Biochemist: A phenylalanine on a strand near the C terminus stands out at this site on the target, a tail terminator. Its sequence is: MSTAVDILDHDDFRKLVEDNVLSAVAQYAPTYPVQLDNVPFEQPKSGYWVSLCIKTGDSQRRSIGSNLFIERTPGFVQIDVTIPKDKGHADVEKLAHKLADSLAYRKPSRGTVRGNFWKKSVGSAPVTGPYYRIMGRVFFWYEGFVKNIPAGV

The starting design is a 63-residue minibinder: GEEDQAERIFRAVRENGLSFAFFSRAFIDVYDDSDDPDNEPLSFDQILAEAVRRAKKEQAAAQ

The predicted pose of the binder on its target:
């Protein structure tokens, strides 16, 4: 009798990233609002905020058997720390590193996904207008099980 | 014919009292290590056995 193998739910990866980064924001910068992908966000009048987005590339499947695969999806998490212009930059760079470190070089799991965060990049971003921005990127792949339904079954 | 690999995984999880969360991360880790060309390749049976062993250890430590 076959029972369900928990099939890769890509939303588990989004939750994994958000839980870790939001926890780090709560610890290190509790007063910064966090902008999430496709969530309404009003820029704070203070001019201090964190932006979080996830960019994925093409998924690839690797067979472990005739009808069972592990699917790997590569990409990066972008964590931007934005502050008002002319307020310096050292504390913001430290914050960006702390937030990126919530994921960087870790292999966390959530639900149906296993993550591997294998590279960190932190640096200033060019910004027009009254802001200064530090861009953090954490490069990843995440994996989970997928199953083909065999032809003729 | 040969038993479906999904069924073999499910049976191993059930018979060993494992949550699939602990099993799946162990399986993926063993599979990724064995896929590295610098490492000796493992058969499905070997990957499954090692995944069960690691998952049991980690699940016991978490309780």
């Amino acid at each position: 009798m076959s029972t369900a193998v928990d099939i890769l739910d890509h939303d588990d990866f989004r939750k994994l990233v958000e839980d870790n980064v939001l926890s780090a924001v709560a610890q290190y910068a509790p007063t910064y609002p966090v902008q999430l992908d496709n969530v309404p966000f009003e820029q704070p009048k203070s001019g201090y905020w964190v932006s979080l987005c996830i960019k994925t590339g093409d998924s690839q499947r690797r067979s472990i058997g005739s009808n069972l695969f592990i699917e790997r999806t590569p990409g990066f998490v972008q964590i931007d720390v934005t502050i008002p212009k002319d307020k310096g930059h050292a504390d913001v760079e430290k914050l960006a590193h702390k937030l990126a470190d919530s994921l960087a070089y870790r292999k966390p799991s959530r639900g149906t996904v296993r993550g591997n965060f294998w590279k960190k990049s932190v640096g200033s971003a060019p910004v027009t207008g009254p802001y200064y921005r530090i861009m953090g990127r954490v490069f990843f792949w995440y994996e989970g099980f997928v199953k083909n339904i065999p032809a003729g079954v | 014919g040969e038993e479906d690999q999904a069924e073999r995984i499910f049976r191993a999880v059930r018979e060993n009292g494992l949550s699939f969360a602990f099993f799946s991360r162990a399986f993926i880790d063993v599979y990724d290590d064995s896929d590295d060309p610098d490492n000796e390749p493992l058969s499905f049976d070997q990957i499954l056995a090692e995944a069960v062993r690691r998952a049991k250890k980690e699940q016991a430590a978490a309780q």

Structural biologist: That residue is the target's F145, and the binder's first two helices meet it. Every structure and outcome here is a computed prediction, with no assay behind it.

Biochemist: I need a binder at least as good as the current lead, for now the starting design. Does I9->L/R25->F clear that bar?

Structural biologist: No, it is predicted to fall far short. In the lead, I9 on helix 1 touches target F145, and R25 on helix 2 lies against target R114. The variant has no reliable placement, so I can't describe new contacts or blame either change.

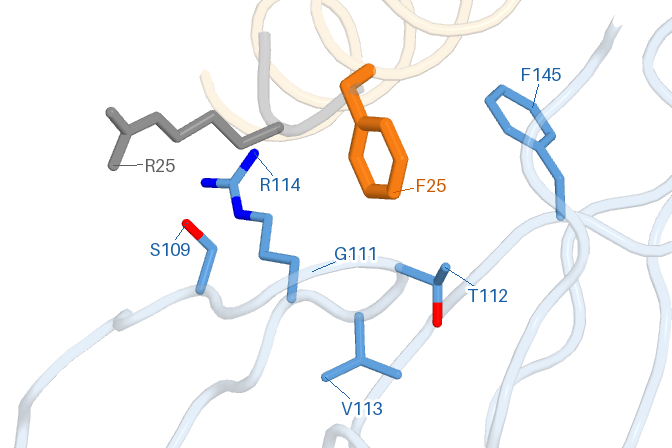
R25->F near target S109, R114 and F145, with the old side chain gray, the new one orange and target residues blue. The close-ups each come from a single predicted structure, whose polar contacts are dashed; the discussion ignores those that don't recur across predictions.

Biochemist: Is A6->T/F10->G something I'd regret ordering, binding-wise?

Structural biologist: Probably; predicted binding gets much worse, with no credible pose. On helix 1, A6 meets target K147 and F10 meets target T3. Glycine removes a side chain, and both replacements suit helices poorly, which may contribute.

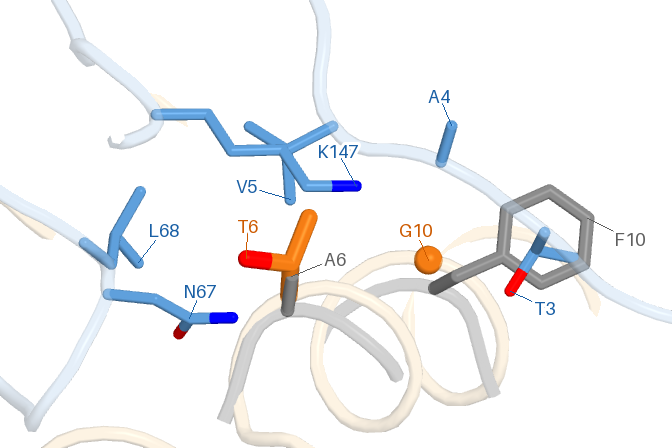
A6->T/F10->G near target T3, V5, L68 and K147.

Biochemist: Is binding impaired by F22->I?

Structural biologist: No, it's predicted to be about the same. Neither side chain at this helix 2 position makes lasting contact with the target. The starting design remains the lead.

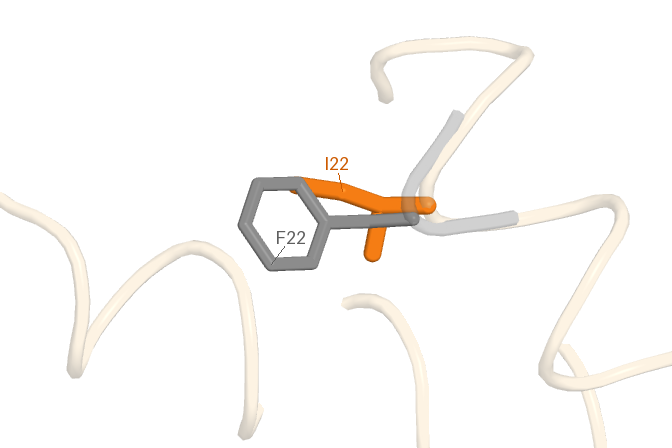
F22->I, with no target residue close enough to draw.

Biochemist: Does F10->L/F20->Y at least match the current lead?

Structural biologist: No, it's predicted to be far weaker, and its pose is uncertain. The binder's F10 touches target T3, while F20, on helix 2, rests against target V5 and D6. Tyrosine's hydroxyl might be awkward to bury there, but the changes aren't separated.

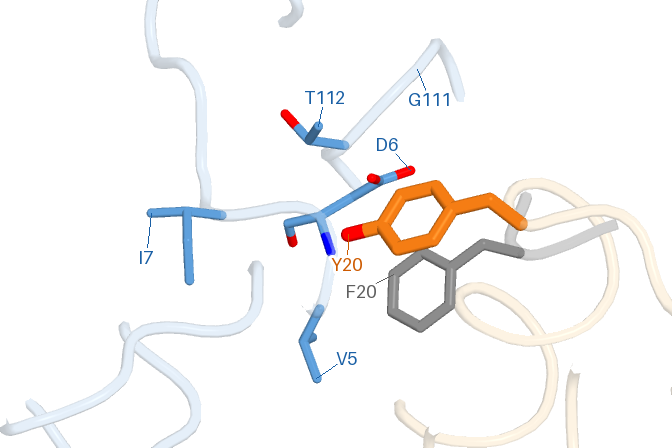
F20->Y, overlaid on the earlier design's pose, near target V5, D6 and I7.

Biochemist: Would I regret ordering E7->D/I9->R?

Structural biologist: Probably; modelled binding drops sharply and no dependable pose emerges. E7, on helix 1, has no stable target contact to lose. Replacing I9 puts a charge where hydrocarbon meets target F145, a plausible cost.

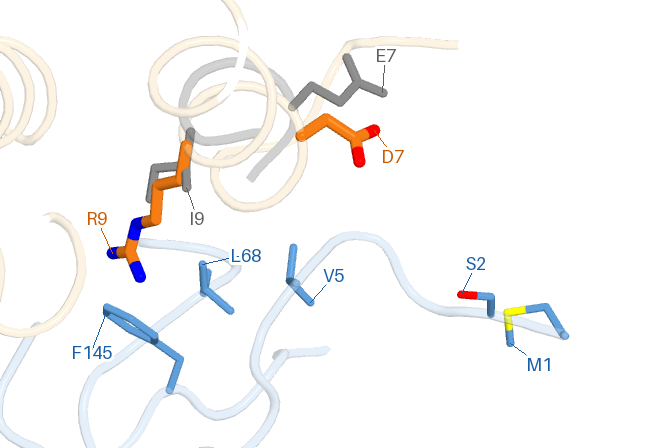
E7->D/I9->R near target V5, L68 and F145.

Biochemist: Does E7->M/I9->F impair binding?

Structural biologist: Yes, severely in the prediction, which can't settle on a pose. Position 9 stays hydrophobic, but a ring may be too bulky for isoleucine's place beside target F145. Methionine at 7 could also matter.

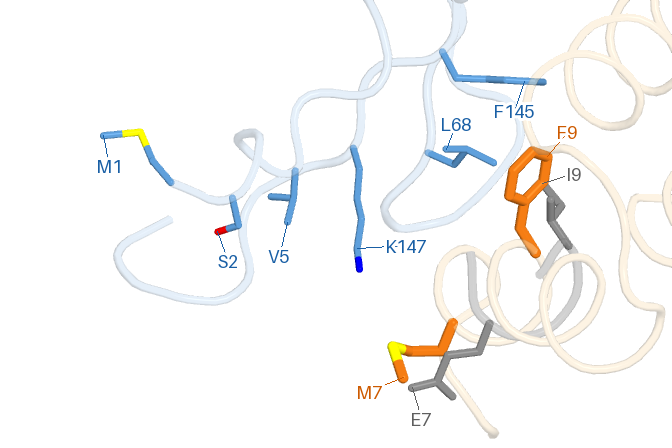
E7->M/I9->F near target V5, L68 and F145.

Biochemist: Does Q5->K/F22->I clear the bar?

Structural biologist: Yes, and it's predicted to surpass it, so both changes enter the current lead. On helix 1, Q5 touches target G65, whereas K5 reaches target I64, perhaps using its long hydrocarbon stem. Binder I28 gains target G144, while binder Y31 loses its hydrogen bond to the backbone of target S63. Position 22 still makes no lasting contact, and F22->I alone is neutral, so I infer that lysine drives the gain.

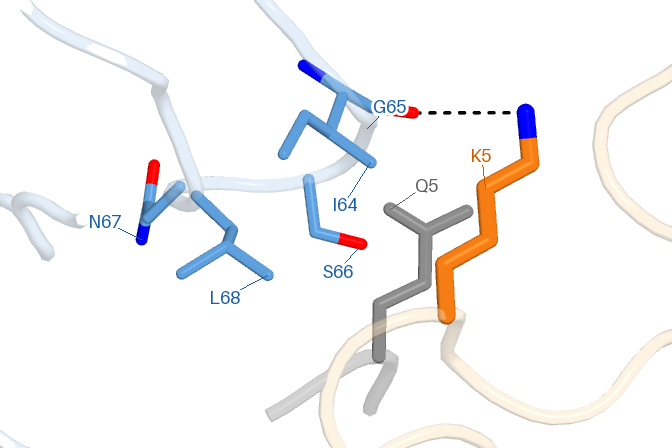
Q5->K near target I64, G65 and S66.

Biochemist: Is I9->L by itself an order I'd regret?

Structural biologist: No, it improves predicted binding and is carried forward. In this lead I9 only grazes target L68, while L9 settles against target F145. Leucine branches farther from the backbone, which may help it reach the ring. That casts suspicion on R25->F in the earlier pairing, though the background differs.

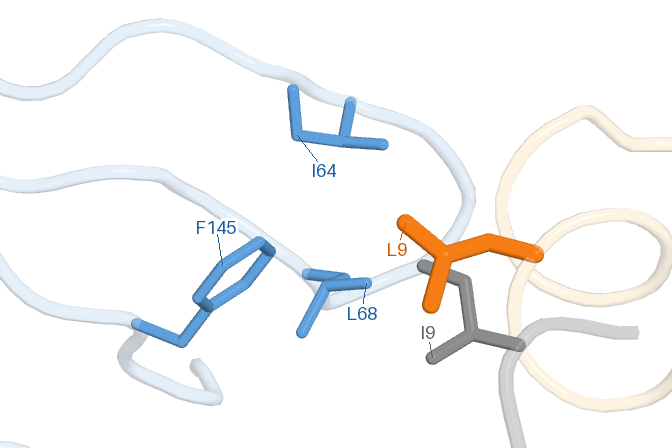
I9->L near target I64, L68 and F145.

Biochemist: Is binding impaired by D33->P/D35->E?

Structural biologist: Yes, heavily, by prediction, leaving no trustworthy pose. Both sit on helix 2, where D33 has no regular target partner and D35 forms a salt bridge with target R62. Proline could disrupt the helix, and glutamate's extra length could misplace the charge.

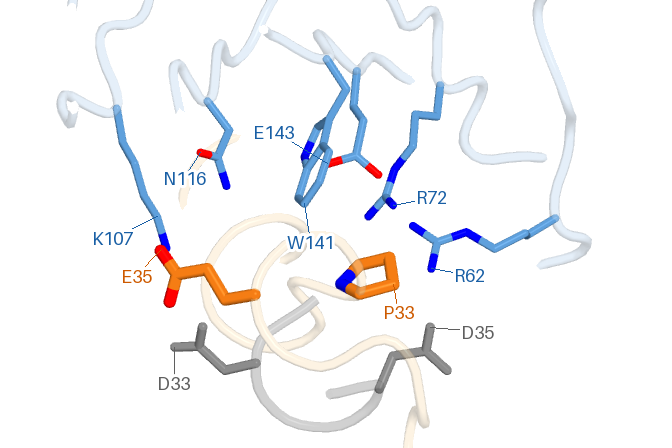
D33->P/D35->E, overlaid on the earlier design's pose, near target R62, R72 and W141.

Biochemist: Does K5->V/F20->H hold up against the current lead?

Structural biologist: No, it's computed to fall far short and can't be placed reliably. The binder's K5 now only brushes target I64, but F20 fits against target V5, D6 and F145. Histidine's smaller, more polar ring may serve that largely greasy patch poorly, though valine could share the blame.

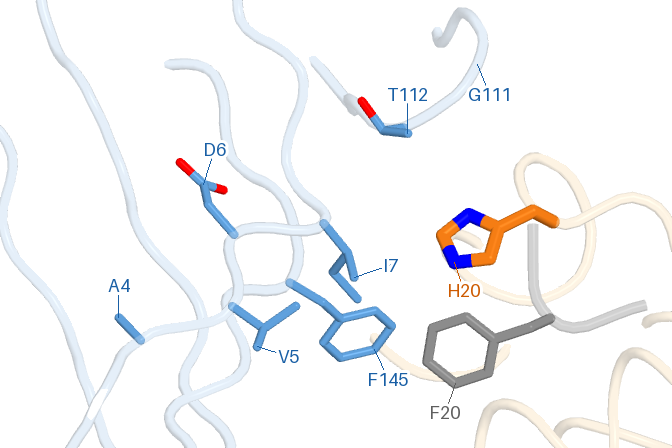
F20->H near target V5, D6 and F145.

Biochemist: Would I be sorry to order F20->L/D29->K?

Structural biologist: Probably; expected binding is much worse, with the pose unresolved. Leucine gives up the ring at 20. D29, on helix 2, forms a salt bridge with target R114, and lysine would turn that attraction into repulsion. Either could explain the loss.

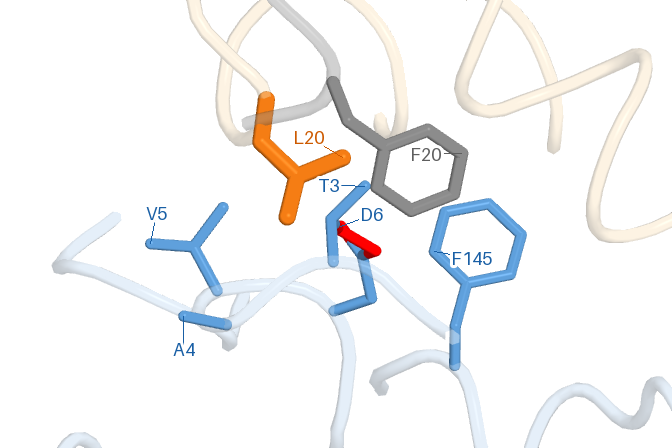
F20->L near target V5, D6 and F145.

Biochemist: Does binding suffer with L18->Q/F20->Y?

Structural biologist: Yes, greatly, according to the prediction, which finds no convincing pose. Binder L18 lies in a loop without persistent target contact. Tyrosine at 20 now appears in two poor variants, hinting that its hydroxyl is unwelcome near target V5 and F145, though neither isolates it.

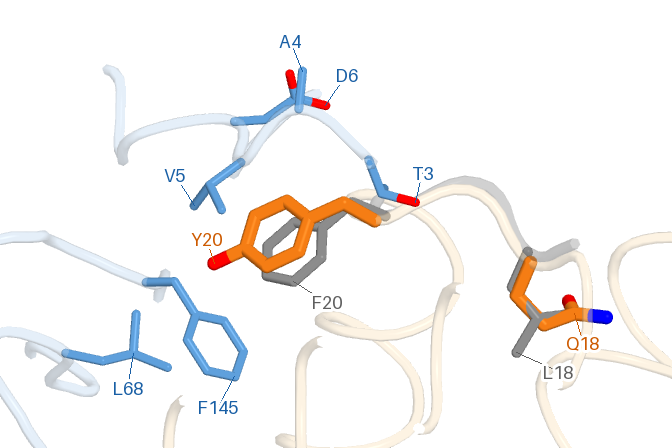
L18->Q/F20->Y, overlaid on the earlier design's pose, near target V5, D6 and F145.

Biochemist: Is D4->E at least as good as the current lead?

Structural biologist: No, it's predicted to fall short. From the binder's opening loop, D4 hydrogen-bonds to both the side chain and backbone of target S66. Glutamate keeps the side-chain bond but loses the backbone one, presumably through its extra length. Binder L9 gains target L68, apparently without compensating.

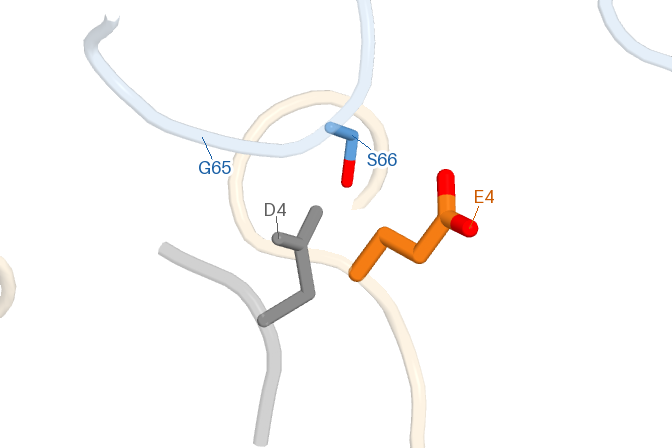
D4->E near target G65 and S66.

Biochemist: Is F20->I something I'd regret ordering?

Structural biologist: Probably; predicted binding is far worse, and no firm pose remains. This change stands alone, so hydrophobicity by itself seems insufficient at 20. I infer that target V5, D6 and F145 favor phenylalanine's broad, flat ring.

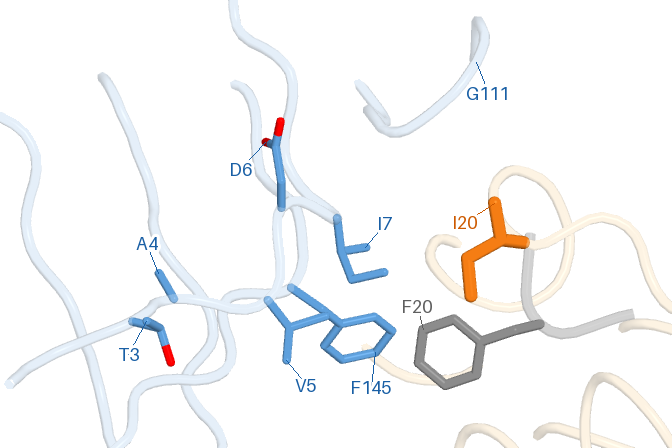
F20->I near target V5, D6 and F145.

Biochemist: Is binding impaired by D4->Q?

Structural biologist: Yes, it's predicted to weaken. Glutamine loses aspartate's hydrogen bonds to target S66 and finds no lasting partner, although binder E2 picks up target G65. Together with glutamate's result, that suggests this loop suits a short carboxylate.

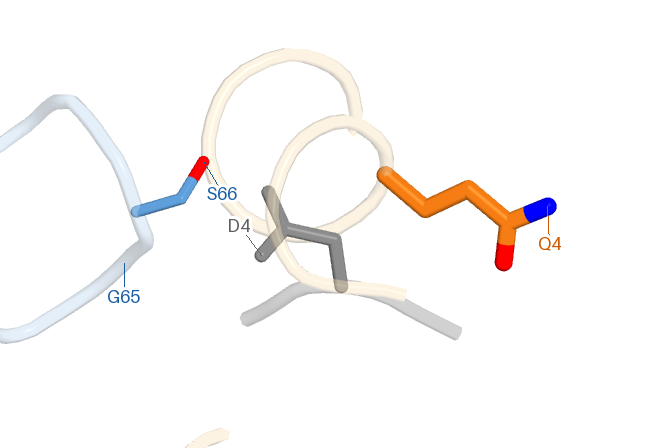
D4->Q near target G65 and S66.

Biochemist: Does D32->F/D35->E meet the standard of the current lead?

Structural biologist: No, the prediction puts it far below, without a believable pose. On helix 2, D32 forms salt bridges with target R62 and R72, despite sitting near the like charge of target E143. Phenylalanine can't replace those bridges, and glutamate may disturb D35's pairing with target R62. I can't apportion the damage.

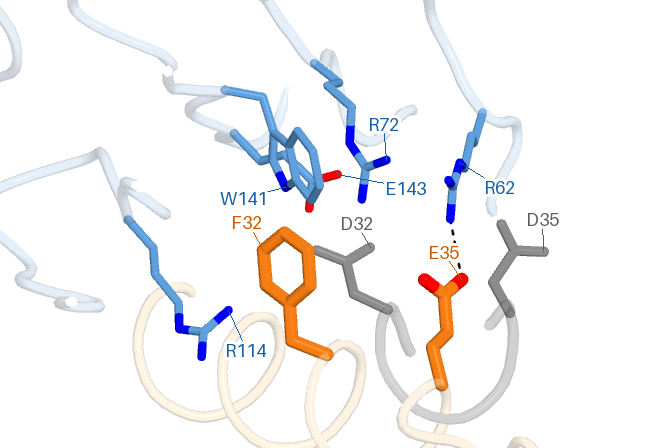
D32->F/D35->E near target R62, R72 and E143.

Biochemist: Would I regret ordering F10->L/D33->Y?

Structural biologist: No, modelled binding improves, and this becomes the current lead. The binder's F10 touches target V5 and L68; L10 keeps only V5, while binder L9 takes up L68. Binder R25 loses its contact with target R114, and position 33 has no steady partner before or after. The contacts don't clearly explain the gain, and neither change can claim it alone. Leucine's acceptability here does add to the suspicion of F20->Y in their earlier pairing.

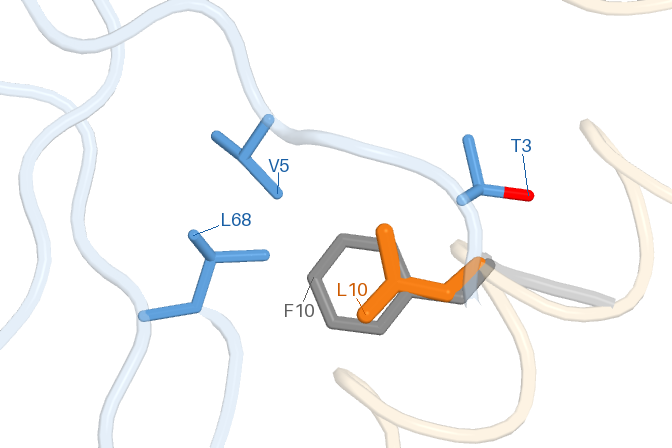
F10->L near target T3, V5 and L68.

Biochemist: Does S24->T/Y31->F impair binding?

Structural biologist: Yes, the predicted loss is large. On helix 2, T24 touches target F145 as serine does, and F31 keeps tyrosine's contacts with target R62 and I70 but loses I64. Binder R25 regains target R114, yet binder L9, V13 and I28 lose target L68, T3 and F145, respectively. An added methyl or a missing hydroxyl may be enough to unsettle the wider fit.

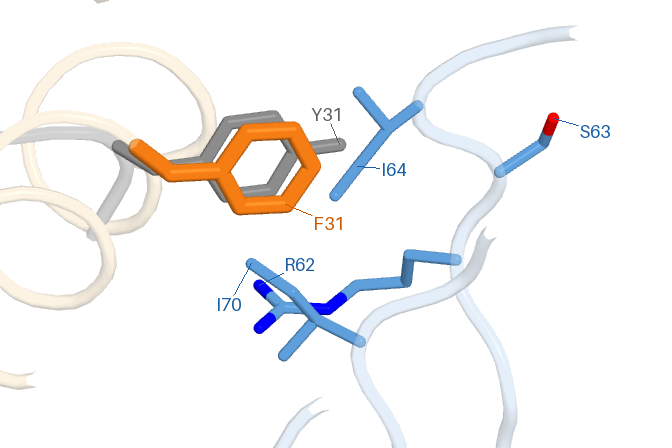
Y31->F near target R62, I64 and I70.

Biochemist: Does F20->N/R25->Y clear the bar?

Structural biologist: No, it's predicted to fall far short. Binder N20 hydrogen-bonds to target D6 but gives up the ring's packing with target V5 and F145. Y25 lies against target S109 and R114, which arginine only skims. The pose shifts, and binder D4, L9 and L10 lose the target's S66 backbone, F145 and V5, respectively. The new contacts seem a poor trade, though both changes could contribute.

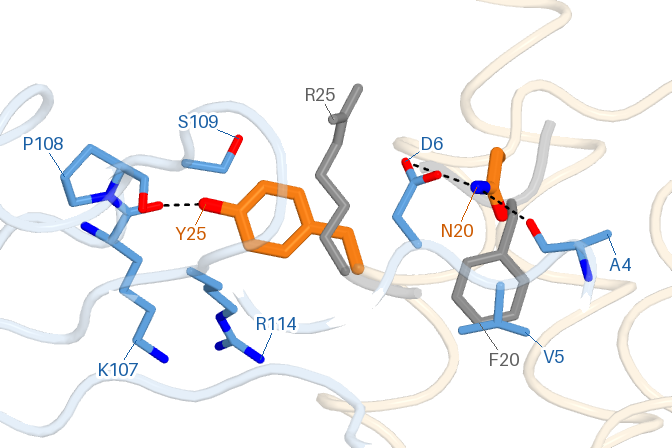
F20->N/R25->Y near target V5, D6, S109 and R114.

Biochemist: Which design comes out best overall?

Structural biologist: The one carrying Q5->K/I9->L/F10->L/F22->I/D33->Y. It is predicted to bind far better than the start, with a confidently modelled interface: GEEDKAERLLRAVRENGLSFAIFSRAFIDVYDYSDDPDNEPLSFDQILAEAVRRAKKEQAAAQ

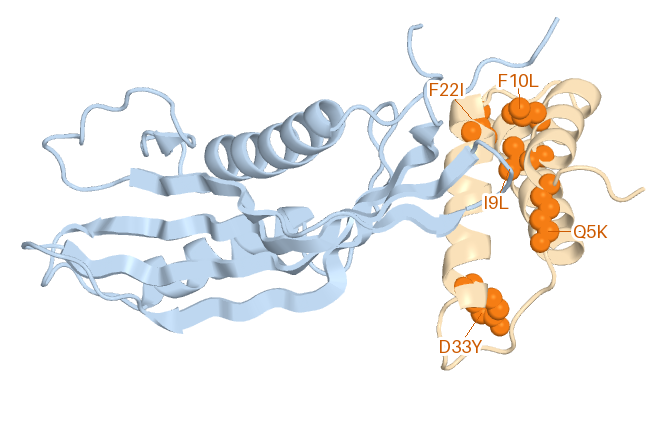
The final complex, with the target pale blue, the binder pale orange and side chains that differ from the start as orange spheres.

Biochemist: What does this target want from a binder?

Structural biologist: The predictions favor a close, mostly hydrophobic fit around target F145, supplied by binder L9, F20, S24, F27 and I28. Leucine is preferred at 9 and phenylalanine at 20, where every variant with a replacement fares far worse. Binder L10 and V13 cover target V5 and T3, while the rings of F27 and Y31 cover target I64 and I70. Lysine seems useful at 5, though it holds no firm final contact.

Around that patch they favor aspartates: binder D4 for the backbone of target S66, D29 for target R114, D32 for target R62 and R72, and D35 for target R62. They argue against lengthening the side chain at 4 or replacing F20. Less certainly, since the evidence comes from paired changes, they discourage charge or a ring at 9, glycine or proline in the helices, altering S24 and Y31 together, and disturbing the acids that face the target's arginines.